# Substitutions in a minibinder against an antitoxin SocA-like protein

The target is Antitoxin SocA-like Panacea domain-containing protein.

Target sequence: MIYKAIDVANWFINQFDKESGDVITHLKLQKLLYFSEAWCQVLLDRELFSENMEAWSHGPVVREVFSQFKSFGWNPLDATDEVIEFDSEVKDVLLQVMETYGNVSAKTLEHLTHQDIPWNEARGDLSPEVKCSNRISKQSLKSFFNEKYGDKLYG

Starting binder sequence: SREDSGLSLEELYRNMREAMDEIIREVSDRLFGPATAAERLVRRRRQDEQAREDYRQGRYKPYEQ

This is the structural model for those sequences.
Amino acid sequence: MIYKAIDVANWFINQFDKESGDVITHLKLQKLLYFSEAWCQVLLDRELFSENMEAWSHGPVVREVFSQFKSFGWNPLDATDEVIEFDSEVKDVLLQVMETYGNVSAKTLEHLTHQDIPWNEARGDLSPEVKCSNRISKQSLKSFFNEKYGDKLYG
Amino acid sequence: SREDSGLSLEELYRNMREAMDEIIREVSDRLFGPATAAERLVRRRRQDEQAREDYRQGRYKPYEQ
Repeated sequence: MIYKAIDVANWFINQFDKESGDVITHLKLQKLLYFSEAWCQVLLDRELFSENMEAWSHGPVVREVFSQFKSFGWNPLDATDEVIEFDSEVKDVLLQVMETYGNVSAKTLEHLTHQDIPWNEARGDLSPEVKCSNRISKQSLKSFFNEKYGDKLYG
Repeated sequence: SREDSGLSLEELYRNMREAMDEIIREVSDRLFGPATAAERLVRRRRQDEQAREDYRQGRYKPYEQ
């Protein structure tokens, strides 16, 4: 099954508890989506969400999710009751992504994505501050994560 | 590939976490200096707070096309 990116986004938002002071912003949300797609591609050989990712200056962005949350600016996002059931394999990967990246600062996550070949390939020769909406290849994402992390994953 | 490895999904998840925790630590230490786990949590919150303030002051505009 292929999901909508907004459903994955809403799942992540609900993992953060504003009452405990542990909040999520739009920038962090977009990075979690990127890593979720990457790890579903690698670990499950599956596309997670159908939407494209674009190589914006501050890292990968799913435009459909951006449109939903752009009004928040940099403010913490609000939990939602609109949550779907994920199949068990996908939910397990989302939990691993949350455990791995959920407590990492948005700036560190942005830097991680800037090191990745899929984002850089989509940028081409554009300087880091130049705006673009070029598509990030999900095939490149899968290949890159397998090449970069394969020895540690499978060794 | 996953199929070629002979590993269970649970083993792959553990290996993923270990690989990524190492890389995340290396990057965070390069950007912000080495730290304990507790210090990294405080640093994460401080960095997120600073980014929010930079946005309010017009110094950081992550989503303006």

All structures and binding outcomes here are computed, not measured.

## The binder's C-terminal loop

Binder Y60 rests against target L27, H58, W74 and K107 and hydrogen-bonds to E110. Would Y60R make the complex more or less stable?

Prediction: More stable, so Y60R becomes the running best. Of those target partners, arginine keeps only W74. Binder V27 and F32 gain target T108 and K107, while binder P62 leaves target H58 and W74. The benefit may come from this wider resettling.

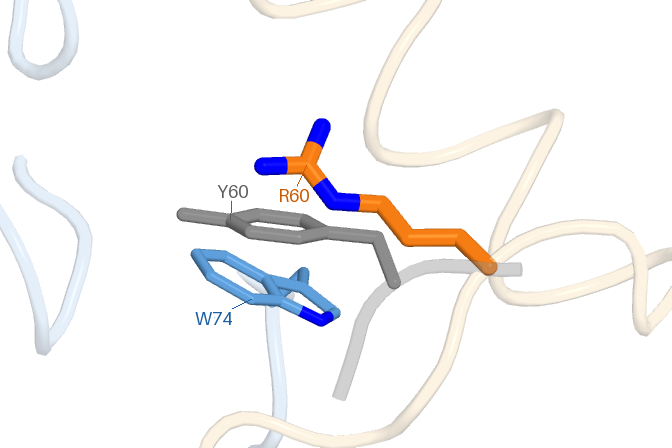
Y60R beside target W74, with the old binder overlaid on the new pose, the old side chain gray, the new one orange and target residues blue. Throughout, dashed lines are the polar contacts of just the one model drawn; a bond that most other predictions lack is treated as absent in the text.

Binder Y63 nestles among target H26, L27, Q30, H58, F66 and W74. Does Y63L make a better binder?

Prediction: No, it is about the same, and tyrosine stays. Leucine loses target Q30 and W74 but keeps the rest, which apparently suffices.

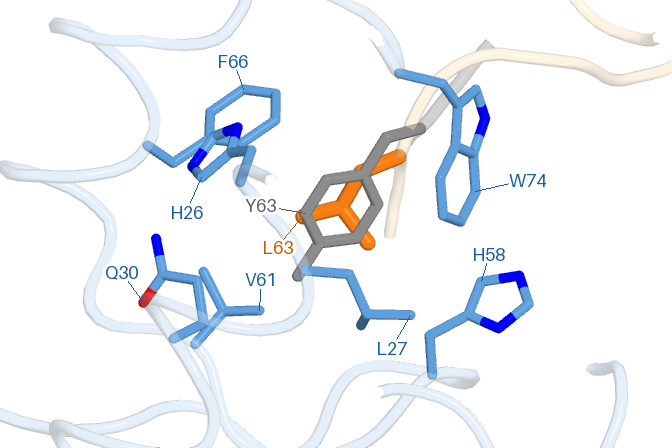
Y63L among target H26, L27, Q30, H58, F66 and W74.

## The helices and the adjoining loop

In the first helix, binder Y13 touches target L43, D92 and Q96; in the second, binder R52 touches target P76. What is your call on Y13K+R52I: keep, cut or indifferent?

Prediction: Keep; modelled binding improves, and both carry forward. Lysine forms a salt bridge with target D92 and a backbone hydrogen bond to Q96, while isoleucine retains target P76. Pairing charges or giving proline a nonpolar neighbour could each help, and this trial cannot separate them.

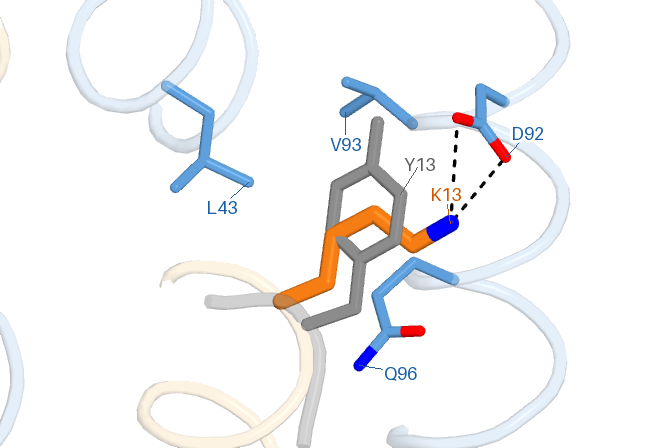
Y13K near target L43, D92, V93 and Q96.

Binder L31, late in the first helix, lies against target T108 and H111. Is L31V beneficial for engaging the target?

Prediction: No, it is detrimental, and leucine stays. Valine keeps target H111 but loses T108. Its shorter reach may be responsible, as may its branching next to the backbone, which suits helices poorly.

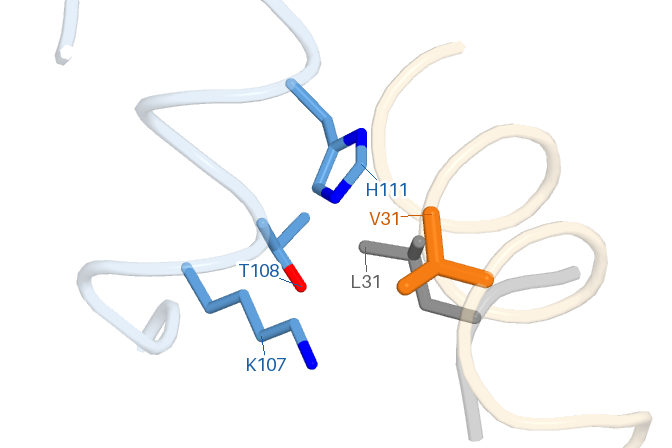
L31V beside target K107, T108 and H111.

In the same helix, binder I24 meets target T100, Y101 and V104. How does I24P compare with the running best in affinity?

Prediction: It falls far short and is dropped. No reliable bound arrangement emerges, so there are no new contacts to interpret. Proline lacks the backbone hydrogen that a helix needs for its hydrogen bonds, and probably distorts this one.

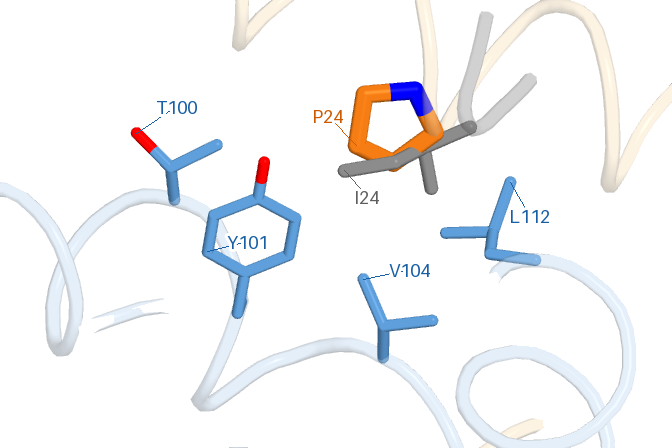
I24P with target T100, Y101, V104 and L112.

Binder E10, in the first helix, sits near the like charge of target D92, and binder R60 leans on target W74 from the loop. Should E10Y+R60D be avoided?

Prediction: Yes, computed binding drops sharply, and neither is kept. Tyrosine finds no steady partner, and aspartate only grazes target W74. Binder R44 and Q65 also lose hydrogen bonds to the target backbone. A short acid probably covers tryptophan less well than arginine does, but either substitution could be responsible.

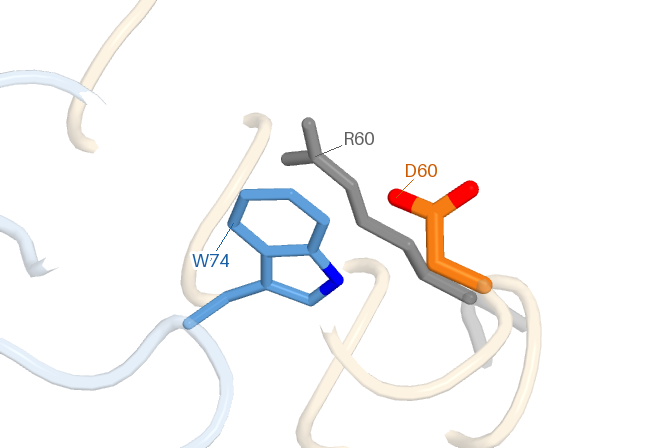
R60D beside target W74.

In the second helix, binder R44 touches target N103, V104 and S105, hydrogen-bonds to the N103 backbone, and forms a salt bridge with D22 close to positively charged K28. Would R44W leave the complex more or less stable?

Prediction: Far more stable, and R44W joins the running best. Tryptophan lies against target V104 and S105 and hydrogen-bonds to T108, while binder Q47 gains a hydrogen bond to target S105. A broad ring and relief from charge repulsion plausibly outweigh the lost salt bridge.

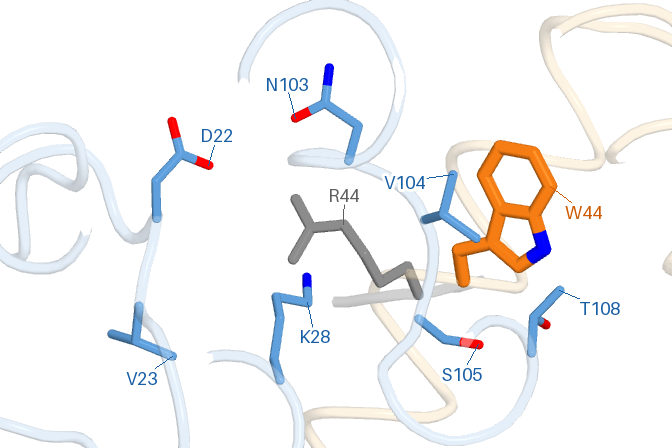
R44W among target D22, K28, N103, V104, S105 and T108.

Next door, binder R45 only brushes target S20, G21 and D22, and binder loop residue E64 skims target W56, H58 and F66. Does R45K+E64D improve the binder?

Prediction: No, it makes little difference and is not kept. Lysine hydrogen-bonds to the backbone of target G21, and aspartate remains marginal. Preserving both charges at the fringe probably changes little.

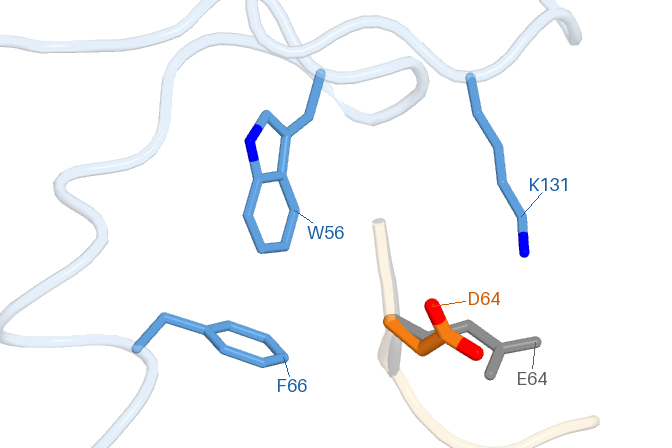
E64D near target W56, F66 and K131.

## The target's Q96 helix and W74 loop

Binder K13 now touches target Q96 and makes a backbone hydrogen bond to it, without the earlier salt bridge. Is K13N one to keep, cut or regard with indifference?

Prediction: Indifference; expected binding is flat, and lysine stays. Asparagine still touches target Q96, suggesting that a positive charge is dispensable here.

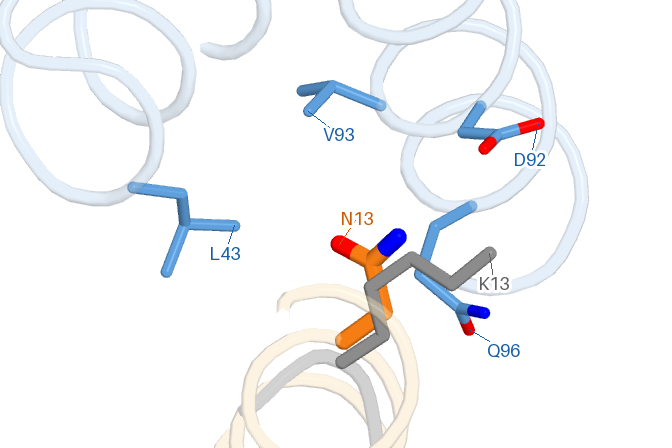
K13N near target L43, D92, V93 and Q96.

One helical turn along, binder R17 contacts target E99 and T100, forming a salt bridge with E99. Can R17K be considered beneficial?

Prediction: No, it is inconsequential, and arginine remains. Lysine touches target E99 without the salt bridge, so that pairing seems to contribute little.

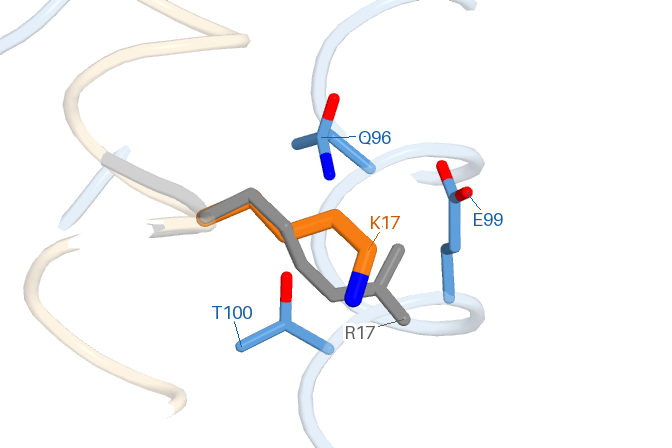
R17K beside target Q96, E99 and T100.

Binder I52, in the second helix, sits against target T25 and P76. How does the affinity of I52V compare with the running best?

Prediction: It matches closely, and isoleucine is retained. Valine keeps only target P76, so a smaller nonpolar group appears sufficient.

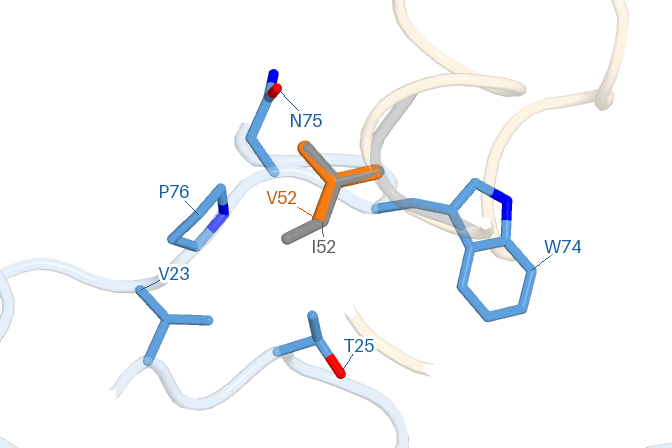
I52V with target V23, T25, W74 and P76.

Binder V27, in the first helix, touches target L112, and binder Y55, in the second, lies along target G73, W74 and N75. Should V27L+Y55H be avoided?

Prediction: Not necessarily; the pair is neutral, though not adopted. Leucine adds target H111, while histidine keeps only target W74. The effects may cancel, or both may be small.

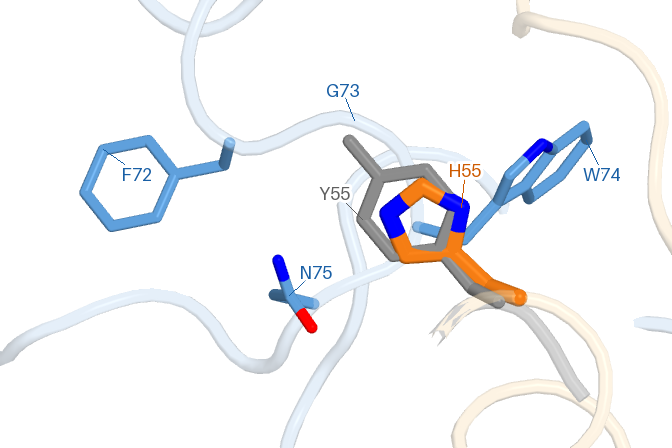
Y55H along target F72, G73, W74 and N75.

Binder loop residue Y63 still sits among target H26, L27, Q30, H58, F66 and W74. With Y63W, would the complex be more or less stable?

Prediction: About equally stable, so tyrosine stays. Tryptophan keeps those partners and adds target W56 and V61. The site seems to accept hydrophobic groups of different sizes without rewarding extra contact.

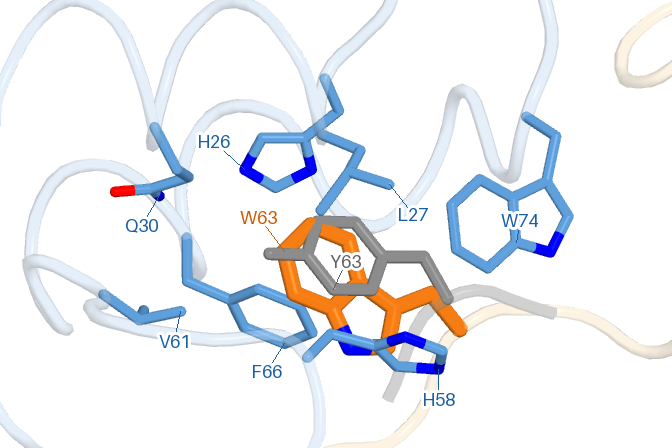
Y63W among target H26, L27, Q30, H58, V61, F66 and W74.

Binder K13 has target Q96 as its partner. Does K13Y, restoring the starting residue, make a better binder?

Prediction: No, it is much the same, and lysine remains. Tyrosine touches target L43, D92 and Q96. This hints that R52I supplies the benefit of Y13K+R52I, although the arrival of R44W clouds the comparison.

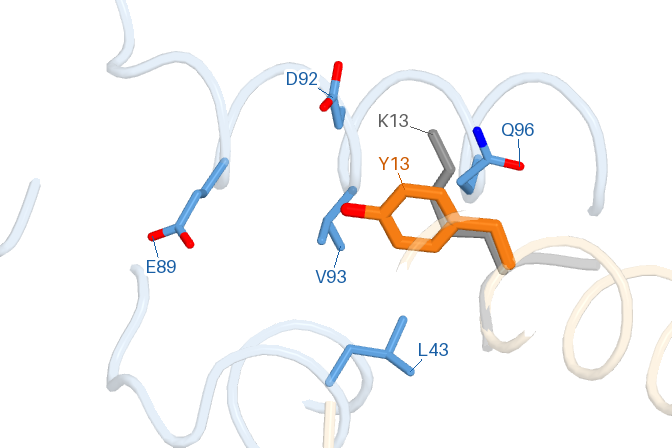
K13Y near target L43, E89, D92 and Q96.

## The helical faces of the binder

In the running best, binder L31 touches only target H111. What is your call on L31H: keep, cut or indifferent?

Prediction: Indifferent; modelled binding holds level, and leucine stays. Histidine also meets target H111. Like leucine, it is longer than valine and branches farther from the backbone, which may explain why it is tolerated.

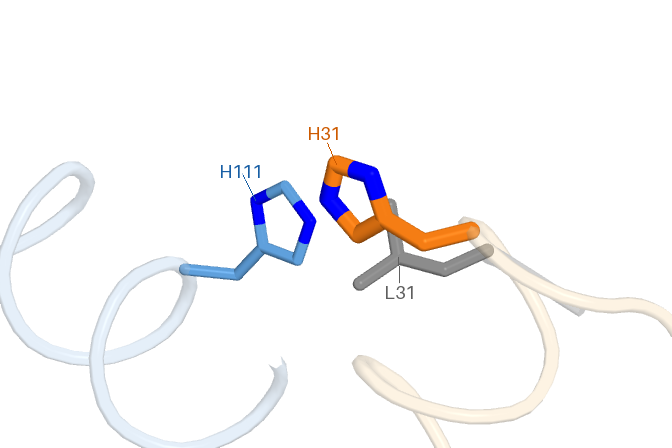
L31H beside target H111.

At the N-terminus, binder S1 scarcely reaches target Y154, while binder R17 touches target T100 and pairs with E99. Does S1Y+R17Y benefit engagement of the target?

Prediction: No, it has little effect, and neither carries forward. Binder Y1 meets target N146, and binder Y17 covers target E99 and T100. Again the salt bridge looks replaceable.

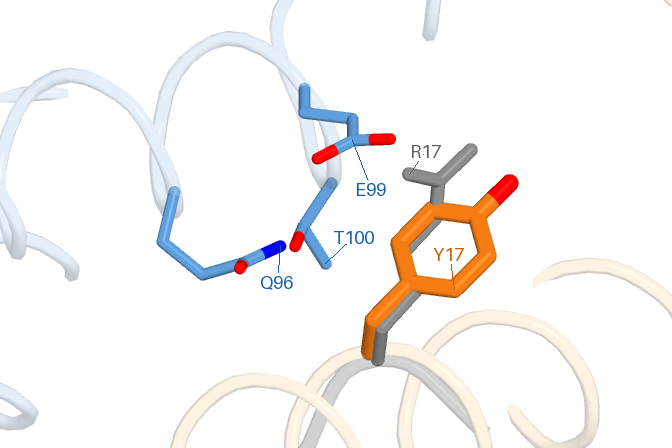
R17Y beside target Q96, E99 and T100.

Binder K13 rests on target Q96 and hydrogen-bonds to it through the backbone. How does K13L compare with the running best in affinity?

Prediction: The two are closely matched, and lysine stays. Leucine preserves that bond and adds target L43, D92 and V93, while binder M16 trades target T100 for V97. The position appears broadly tolerant.

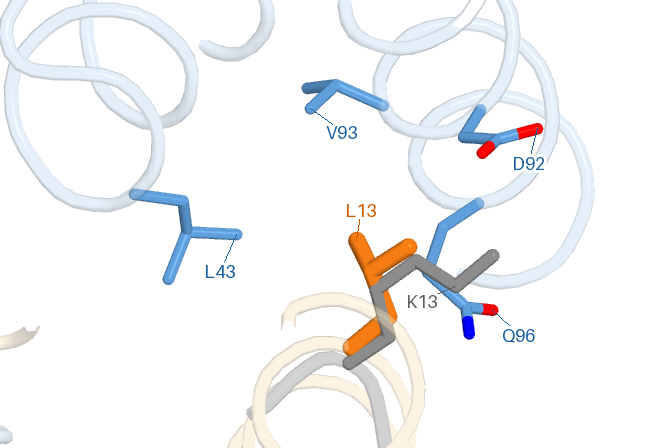
K13L near target L43, D92, V93 and Q96.

Binder D48, in the second helix, forms a salt bridge with target K28, touches S105 and hydrogen-bonds to the A106 backbone. Is D48Y a substitution to avoid?

Prediction: Yes, expected binding falls steeply, and aspartate stays. Tyrosine touches target V23 and still bonds to A106, but the salt bridge disappears, as does the hydrogen bond from binder W44 to target T108. A bulky neutral ring probably both forfeits the charge pairing and disturbs the nearby tryptophan.

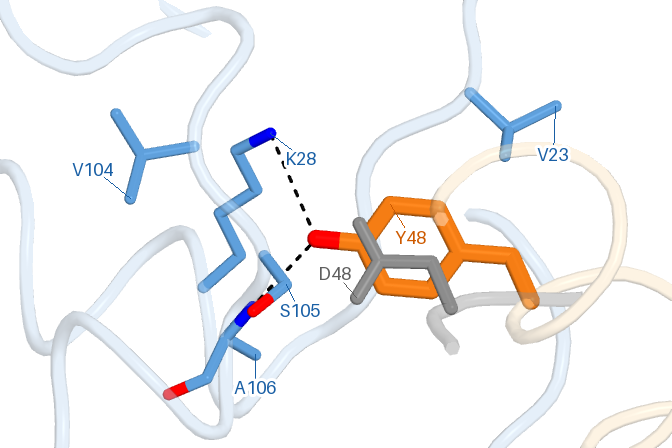
D48Y among target V23, K28, V104, S105 and A106.

## The whole interface

The best design overall is Y13K+R44W+R52I+Y60R, predicted to bind far better than the start.

Final binder sequence: SREDSGLSLEELKRNMREAMDEIIREVSDRLFGPATAAERLVRWRRQDEQAIEDYRQGRRKPYEQ

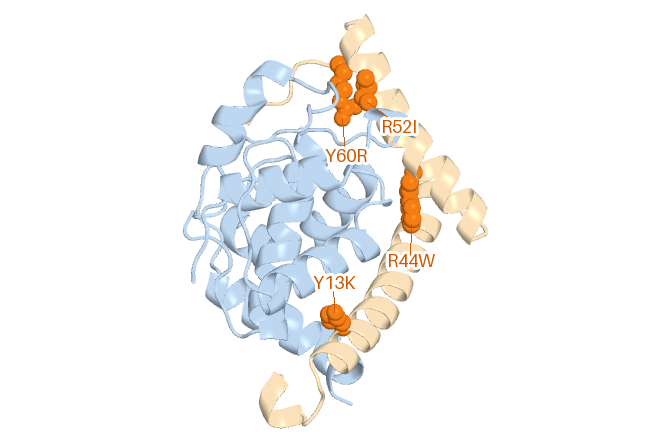
The final complex, with the target pale blue, the binder pale orange and side chains that differ from the start as orange spheres.

The predictions most strongly favor tryptophan at binder position 44, against target V104, S105 and T108, together with a small acid at binder position 48, facing target K28. They prefer arginine to tyrosine at binder position 60, beside target W74. Isoleucine or valine suits binder position 52, and tyrosine, leucine or tryptophan suits 63.

Along the first helix, the models place nonpolar binder M16, M20 and I24 across target W39, T100, Y101 and V104, though the methionines are untested. Binder position 31 accepts leucine or histidine against target H111, and binder positions 13 and 17 tolerate varied chemistry.

The predictions disfavor a binder with proline at 24, valine at 31, tyrosine at 48 or the combination E10Y+R60D. Extra contacts alone do not reliably improve predicted binding; intact helices and well-matched charge around target K28 appear to matter more.